The target is a YjbF family lipoprotein from Gammaproteobacteria; the sequence shown may be a single domain of it.

Target sequence: MGKQAAAIPYASVNLSIGRAGGLLILAEKTDDLTFWQSSTRETVVFRDGYLASTQGLQGNLLYSRMGDGQSGPMALWRVADNGQTLHYAVERGWRDAKGNTHAAQGEASFECEAEPEPRELPLTTLDLTRCVESVAWTDGAKTRSVVWREPATGRIWAGDVAAWPGGLRVTWDVARPWW

Starting binder sequence, 75 residues: SLFEEFFEEAKDLQENNDELKEIIEEEIERGLEKEYLRHFLIMKILERNPSKFKETQKIAKERFGIEVGDSFFDR

Computed backbone of the complex, before any changes:
């Protein structure tokens, strides 16, 4: 479980999309973006540790906009750490496996559990706060996504997200962090 | 165009620029967001020029603010 990650000295995440999964290694980063790659160059992009984009998969998330599009999830979600439920607009664009491009708009609510609980990760166990993003899409679909965040920093150590309405789930656990 | 400006900023890192340009243009047509453009350009340069990894890593940080992971060095 953590043995593969323990042998890899680079920042890494265990990530799954549908039935496919493996260890992704940090390829590039800036202040708010990190780019993670498999050995065959499938690429997942995080903004503030939250799923932003993918490339090289059969279907790909092209973009994910939250609120006015000016802030990433870390800044946006800061208020939820005070027990407040947040509401914000979302838009996601994706390209399906047939090559067709789609976009959807929705209204999200974001709420965190009051008490952290221990979560086993590939290389450590941490007390993390479970937070849920619930999206009501304008076409009537609904999605729920979960992130587990470090209470003191808001850093995302794990996620279980719906990339778009009707899409596959993307799950990950941080092994070696990039911070 | 904004792509050509970004590509020009990095062209000195790559000897055969025509093939690289075509690769990136195809990704833009497939929906690569402008915000990710420099990152993917640098990743492709690194893949095509492993002997220049350290030089490219340094320039990526200094010129574009992109920190390249050392895992590419071990490839």
């Amino acid at each position: 479980m953590g043995k593969q990650a323990a042998a890899i000295p680079y920042a890494s995440v265990n990530l799954s999309i549908g039935r496919a999964g493996g260890l992704l290694i940090l390829a590039e980063k800036t202040d708010d973006l990190t780019f993670w790659q498999s050995s065959t160059r499938e690429t997942v992009v995080f903004r503030d540790g939250y799923l932003a984009s993918t490339q090289g998969l059969q279907g790909n998330l092209l973009y994910s906009r939250m609120g006015d599009g000016q802030s990433g999830p870390m800044a946006l979600w800061r208020v939820a750490d005070n027990g407040q439920t947040l509401h914000y607009a979302v838009e996601r664009g994706w390209r399906d496996a047939k090559g067709n491009t789609h976009a959807a708009q929705g209204e999200a609510s974001f709420e965190c559990e009051a008490e952290p609980e221990p979560r086993e990760l590939p290389l450590t166990t941490l007390d993390l706060t479970r937070c849920v993003e619930s999206v009501a899409w304008t076409d009537g679909a609904k999605t729920r996504s979960v992130v587990w965040r470090e209470p003191a920093t808001g850093r995302i150590w794990a996620g279980d997200v719906a990339a778009w309405p009707g899409g596959l789930r993307v799950t990950w656990d941080v092994a070696r962090p990039w911070w | 165009s904004l792509f050509e400006e970004f590509f020009e900023e990095a062209k000195d890192l790559q000897e055969n620029n025509d093939e690289l340009k075509e690769i990136i243009e195809e990704e833009i047509e497939r929906g690569l967001e402008k915000e990710y453009l420099r990152h993917f350009l640098i990743m492709k340069i690194l893949e095509r020029n492993p002997s220049k990894f350290k030089e490219t890593q340094k320039i990526a940080k200094e010129r574009f603010g992109i920190e390249v992971g050392d895992s590419f060095f071990d490839r």

Every structure and every verdict below comes from computation, not from a measurement at the bench.

The first variant carries two substitutions in the binder: M to L at position 43, in helix 3, and G to A at position 69, in a loop. Together they are predicted to be neutral, so the starting design remains the parent sequence. In the parent, M43 lies against the target's E28 and F35, and its backbone hydrogen-bonds to E28. L43 keeps only the packing on E28. A69 retains the backbone-to-backbone hydrogen bond that G69 makes with the target's A27, and adds packing on L26 and A27. One reading is that small gains and losses cancel, but this pair alone cannot say which residue does what.

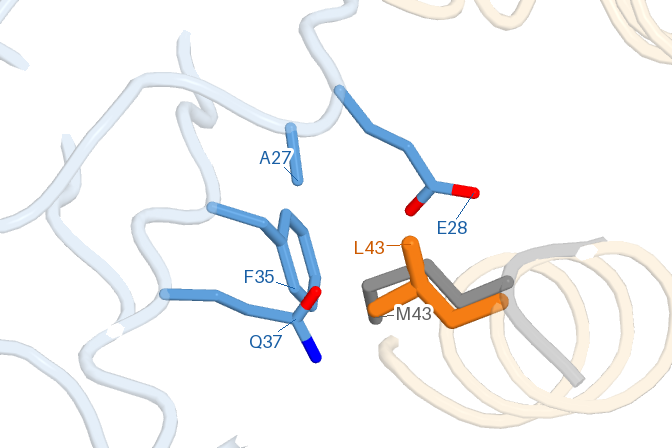
M to L at position 43 of the binder, with the old side chain in gray, the new one in orange and target residues A27, E28, F35 and Q37 in blue. Only one of the repeated predictions is pictured each time, with dashes for its possible hydrogen bonds; some don't hold up in repeat predictions, and the text doesn't count them.

The next variant makes only one of those changes, G to A at position 69. By itself it is also computed to be neutral, and the parent sequence stays as it was. The new methyl group again rests on the target's L26 and A27, and the backbone pairing with A27 survives. Nearby, the binder's S71 gains a hydrogen bond to the backbone of L26, while H39 loses its packing on E28. Since the variant with L43 and the variant without it both come out level with the parent, M to L at 43 shows no clear benefit or cost here.

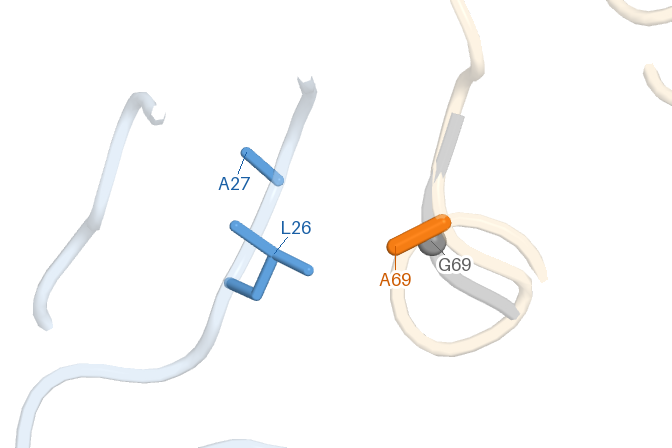
G to A at position 69 of the binder, near target residues L26 and A27.

Now two substitutions arrive together: E to Y at position 27, in helix 2, and H to A at position 39, in helix 3. The pair is superior by the score, and this variant becomes the parent sequence. Position 27 has no steady contact with the target before or after. H39 packs on the target's E28, T30 and F35, whereas A39 touches only F35. Around them, L32 gains packing on the target's Q55, F40 on V45 and V68 on E28, though M43 loses its backbone hydrogen bond to E28. The smaller residue at 39 may let neighboring side chains settle better, but the two changes were never separated, so neither can claim the improvement.

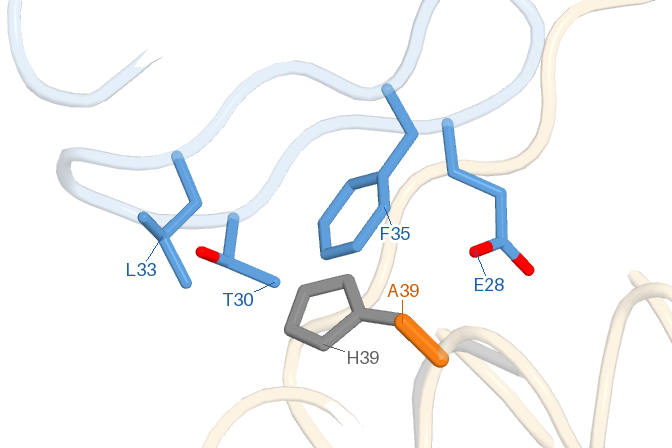
H to A at position 39 of the binder, with target residues E28, T30, L33 and F35.

With Y27 and A39 in place, the following variant changes E to A at position 47, in helix 3. It underperforms in silico by a large margin, and the parent sequence is kept. In the parent, E47 packs on the target's R41 and forms a salt bridge with it. Alanine has no charge and little reach, so it cannot replace that pairing. The model no longer settles on a trustworthy placement of the binder, which suggests that this acid matters a good deal to the predicted complex.

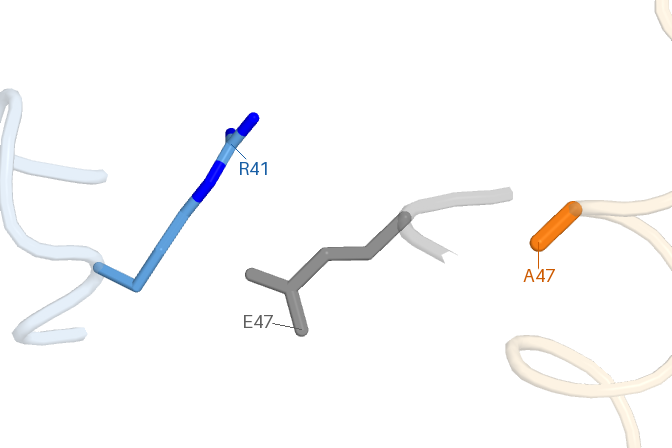
E to A at position 47 of the binder, laid onto the parent's pose beside target residue R41.

Another double variant puts K in place of I at position 42, in helix 3, and D in place of S at position 71, in a loop. Predicted affinity falls steeply, and the parent sequence does not change. I42 only grazes the target's E28, while S71 packs on Y10 and hydrogen-bonds to the backbone of L26. The variant has no dependable modelled pose, so its new contacts cannot be read. Both changes place a charge where the parent has none, which may be the trouble, but the pair does not show which one does the harm.

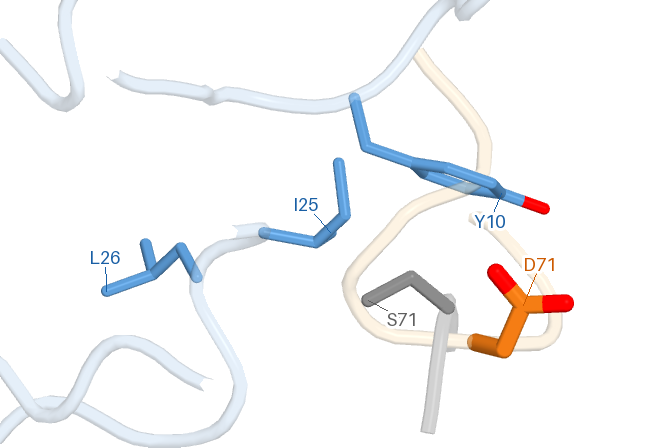
S to D at position 71 of the binder, laid onto the parent's pose near target residues Y10, I25 and L26.

At the binder's last residue, in a loop, R becomes K at position 75. The substitution is computed to be strongly unfavorable, and the parent sequence is retained. R75 hydrogen-bonds through its side chain to the backbone of the target's Q37 and S38 and packs on S39, despite sitting near the like-charged R41. K75 holds no steady contact with the target. Both residues are positively charged, so charge alone does not explain the loss; arginine's larger head, able to form more hydrogen bonds, probably does.

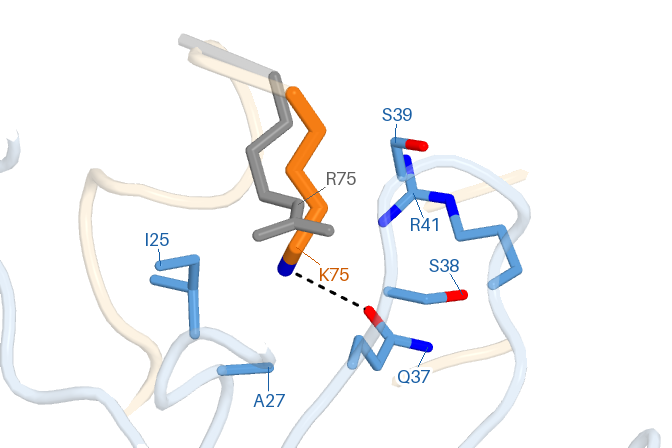
R to K at position 75 of the binder, among target residues I25, A27, Q37, S38, S39 and R41.

The next substitution is E to Y at position 33, in a loop. It is predicted to be deleterious, by a wide margin, so the parent sequence carries on. E33 packs on the target's Y63 and makes a salt bridge with R65. Tyrosine could offer an aromatic ring to Y63, but it has no negative charge to pair with an arginine, and the model cannot place this variant with confidence. The lost charge is the likeliest reason.

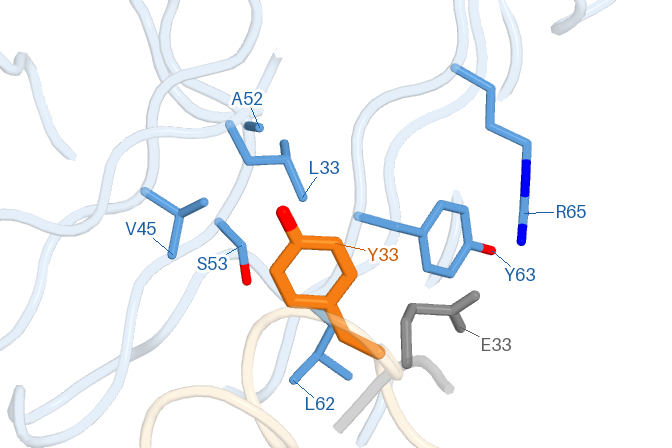
E to Y at position 33 of the binder, laid onto the parent's pose around target residues L33, V45, A52, S53, L62, Y63 and R65.

At position 72, in a loop, F gives way to S. The variant is far inferior by the score, and the parent sequence stands. F72 packs on the target's A27 and R41; S72 keeps only a faint touch on A27. The whole binder also shifts in the model. I42 gains packing on E28, but L32 loses Q55, Y36 loses F35, and R75 is no longer close to R41. A small polar side chain offers far less surface than a phenyl ring, which probably leaves this loop poorly anchored.

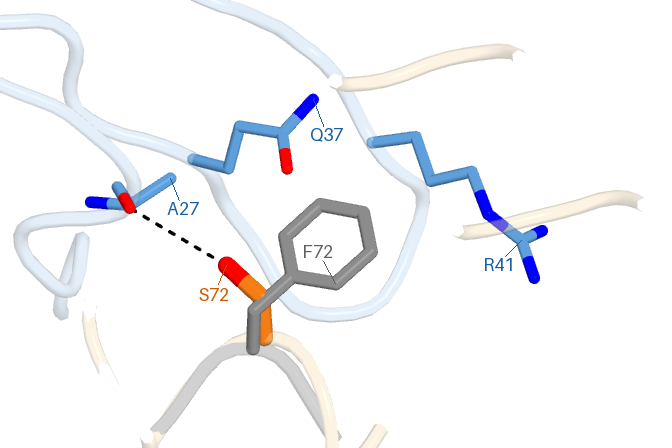
F to S at position 72 of the binder, with target residues A27, Q37 and R41.

The loop residue at position 67 is tested next, with E changed to K. In silico the variant falls far behind, and the parent sequence is unchanged. E67 pairs backbone to backbone with the target's K29 and also packs against that residue. The substitution sets one lysine beside another, and the likely result is repulsion where the parent has opposite charges. No reliable pose emerges, so what becomes of the backbone pairing is unknown.

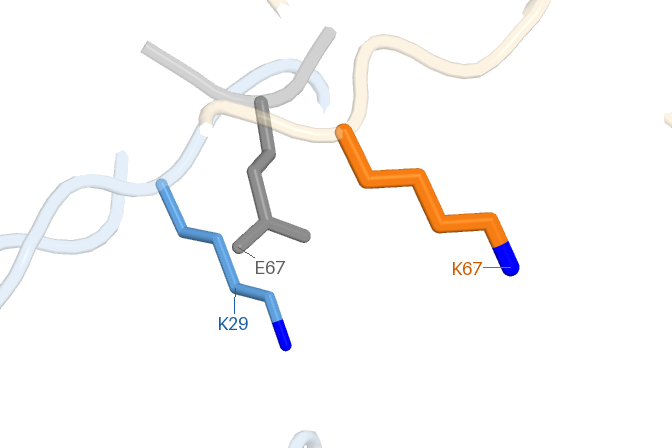
E to K at position 67 of the binder, laid onto the parent's pose beside target residue K29.

Position 75 returns, this time with R changed to E. Predicted affinity drops sharply, and the parent sequence holds. Glutamate might seem a natural partner for the target's nearby R41, yet the modelled complex loses its definition. Taken with the lysine result, this suggests that what counts here is arginine itself, with its hydrogen bonds to the backbone of Q37 and S38, more than the sign of the charge.

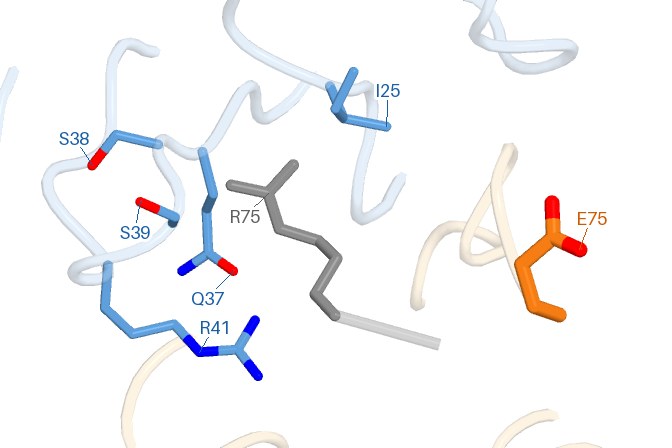
R to E at position 75 of the binder, laid onto the parent's pose near target residues I25, Q37, S38, S39 and R41.

A very small change follows: G to A at position 31, in a loop. It is predicted to be highly unfavorable, and the parent sequence stays in place. G31 makes only slight contact with the target's L62 and R95, so the contacts do not account for so large a drop. Perhaps the loop needs glycine's freedom of shape, or has no room for even one methyl group, but the prediction does not decide between them.

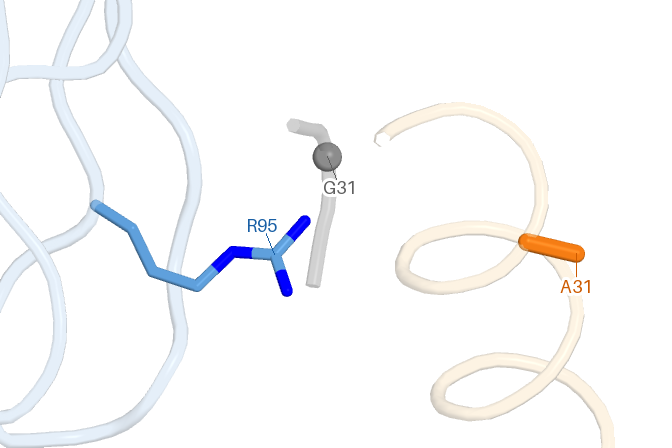
G to A at position 31 of the binder, laid onto the parent's pose near target residue R95.

In helix 3, Y is replaced by I at position 36. This variant outperforms the parent in silico and becomes the new parent sequence. Y36 packs on the target's L33, F35, V45 and S53. I36 keeps the first three, all hydrophobic, and gives up the polar S53. Nearby, L32 gains packing on L62, E33 gains a salt bridge with R47, and E35 trades its own salt bridge with R47 for a hydrogen bond to T30, while M43 loses contact with Q37. A compact, greasy side chain plausibly suits this hydrophobic patch better than a ring with a polar tip.

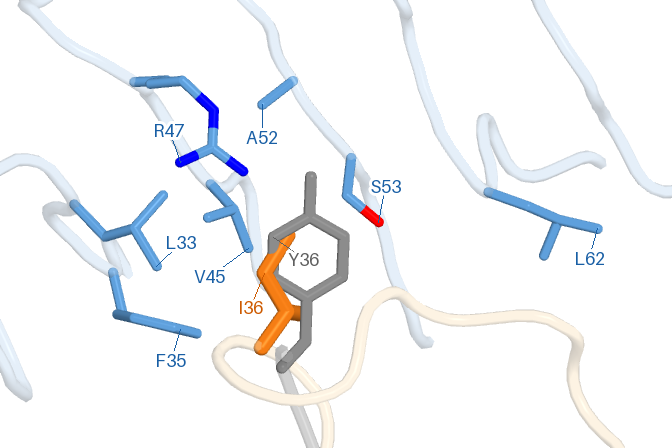
Y to I at position 36 of the binder, with target residues L33, F35, V45, R47, A52, S53 and L62.

With I36 now carried forward, the next variant changes G to S at position 65, in a loop. By the score it is neutral, and the parent sequence remains. Both G65 and S65 only brush the target's K29 and T30. The one recorded loss is elsewhere, where D74 no longer packs on Y10. A small residue swapped for another small one at the margin of the interface would be expected to matter little.

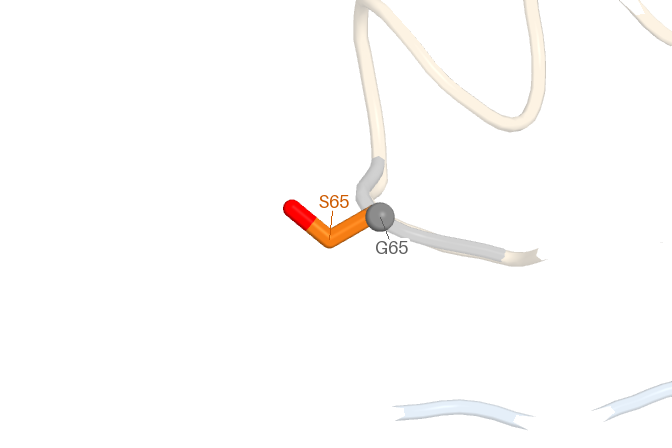
G to S at position 65 of the binder, where no target residue is close enough to be drawn.

G to A at position 69 is then tried again, now alongside Y27, I36 and A39. This time it is computed to be favorable, and the variant becomes the parent sequence. The backbone pairing with the target's A27 persists, and A69 packs on that residue too. R75 also gains packing on A27 and a side-chain hydrogen bond to the backbone of L26. The same substitution made no difference in the starting design, so its value seems to depend on its surroundings, possibly through R75.

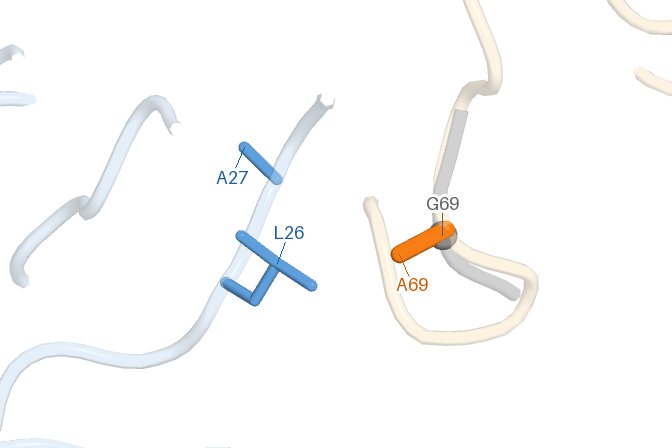
G to A at position 69 of the binder, beside target residues L26 and A27.

The next variant changes I to E at position 42, in helix 3. It is far inferior by the score, and the parent sequence is kept. I42 makes only marginal contact with the target's E28, and glutamate would bring a second negative charge close to it. The pose is no longer dependable. The earlier lysine variant also failed, though it carried a second change, so loss of the greasy side chain may matter as much as the sign of the charge.

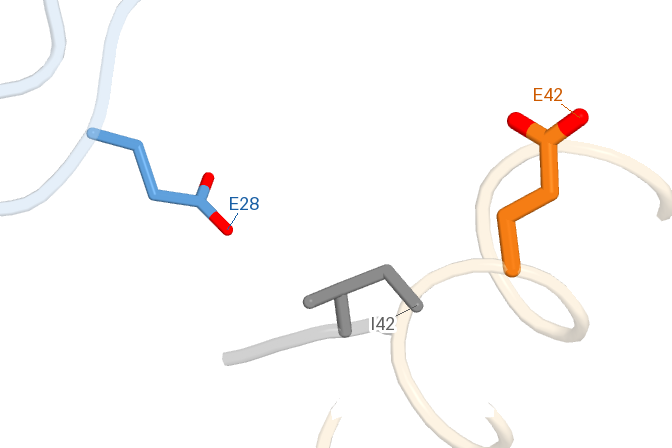
I to E at position 42 of the binder, laid onto the parent's pose near target residue E28.

The best design overall is therefore the variant that added A69. It differs from the start at four positions, with Y27, I36, A39 and A69, and its predicted standing is far better than that of the starting design.

Best binder sequence: SLFEEFFEEAKDLQENNDELKEIIEEYIERGLEKEILRAFLIMKILERNPSKFKETQKIAKERFGIEVADSFFDR

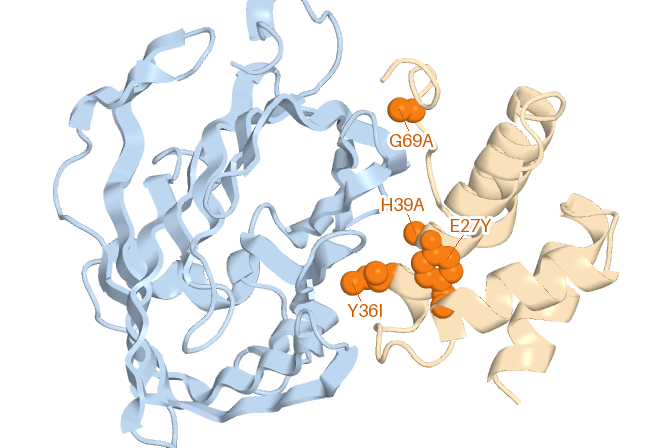
The whole complex, with the target in pale blue, the binder in pale orange and the side chains that differ from the start as orange spheres.

What does this target want from a binder? The predictions favor a greasy center framed by well-placed charges. At position 36, a compact hydrophobic residue such as isoleucine suits the target's L33, F35 and V45 better than tyrosine. F40 packs on F35, T43, V45 and Q55 in the best design and looks worth keeping, although it was never varied. F72 should stay large and aromatic over A27 and R41, since serine is predicted to cost a great deal.

The target's basic residues call for acids opposite them: E47 for R41, E67 for K29, and E33 for R65 or R47, depending on the design. Replacing any of these glutamates is predicted to be very costly. Position 75 wants arginine specifically, as neither lysine nor glutamate stands in for it.

Small residues matter too. Alanine at 69 is neutral or helpful depending on its context, and serine at 65 is tolerated, but glycine at 31 is best left alone. Alanine at 39 belongs to an improved pair with Y27, so its own share is unknown. Leucine at 43 brings no evident gain.

Above all, the predictions advise against a charge at position 42. Glutamate fails there alone, and lysine fails in company with D71, which leaves the case against aspartate at 71 unproven.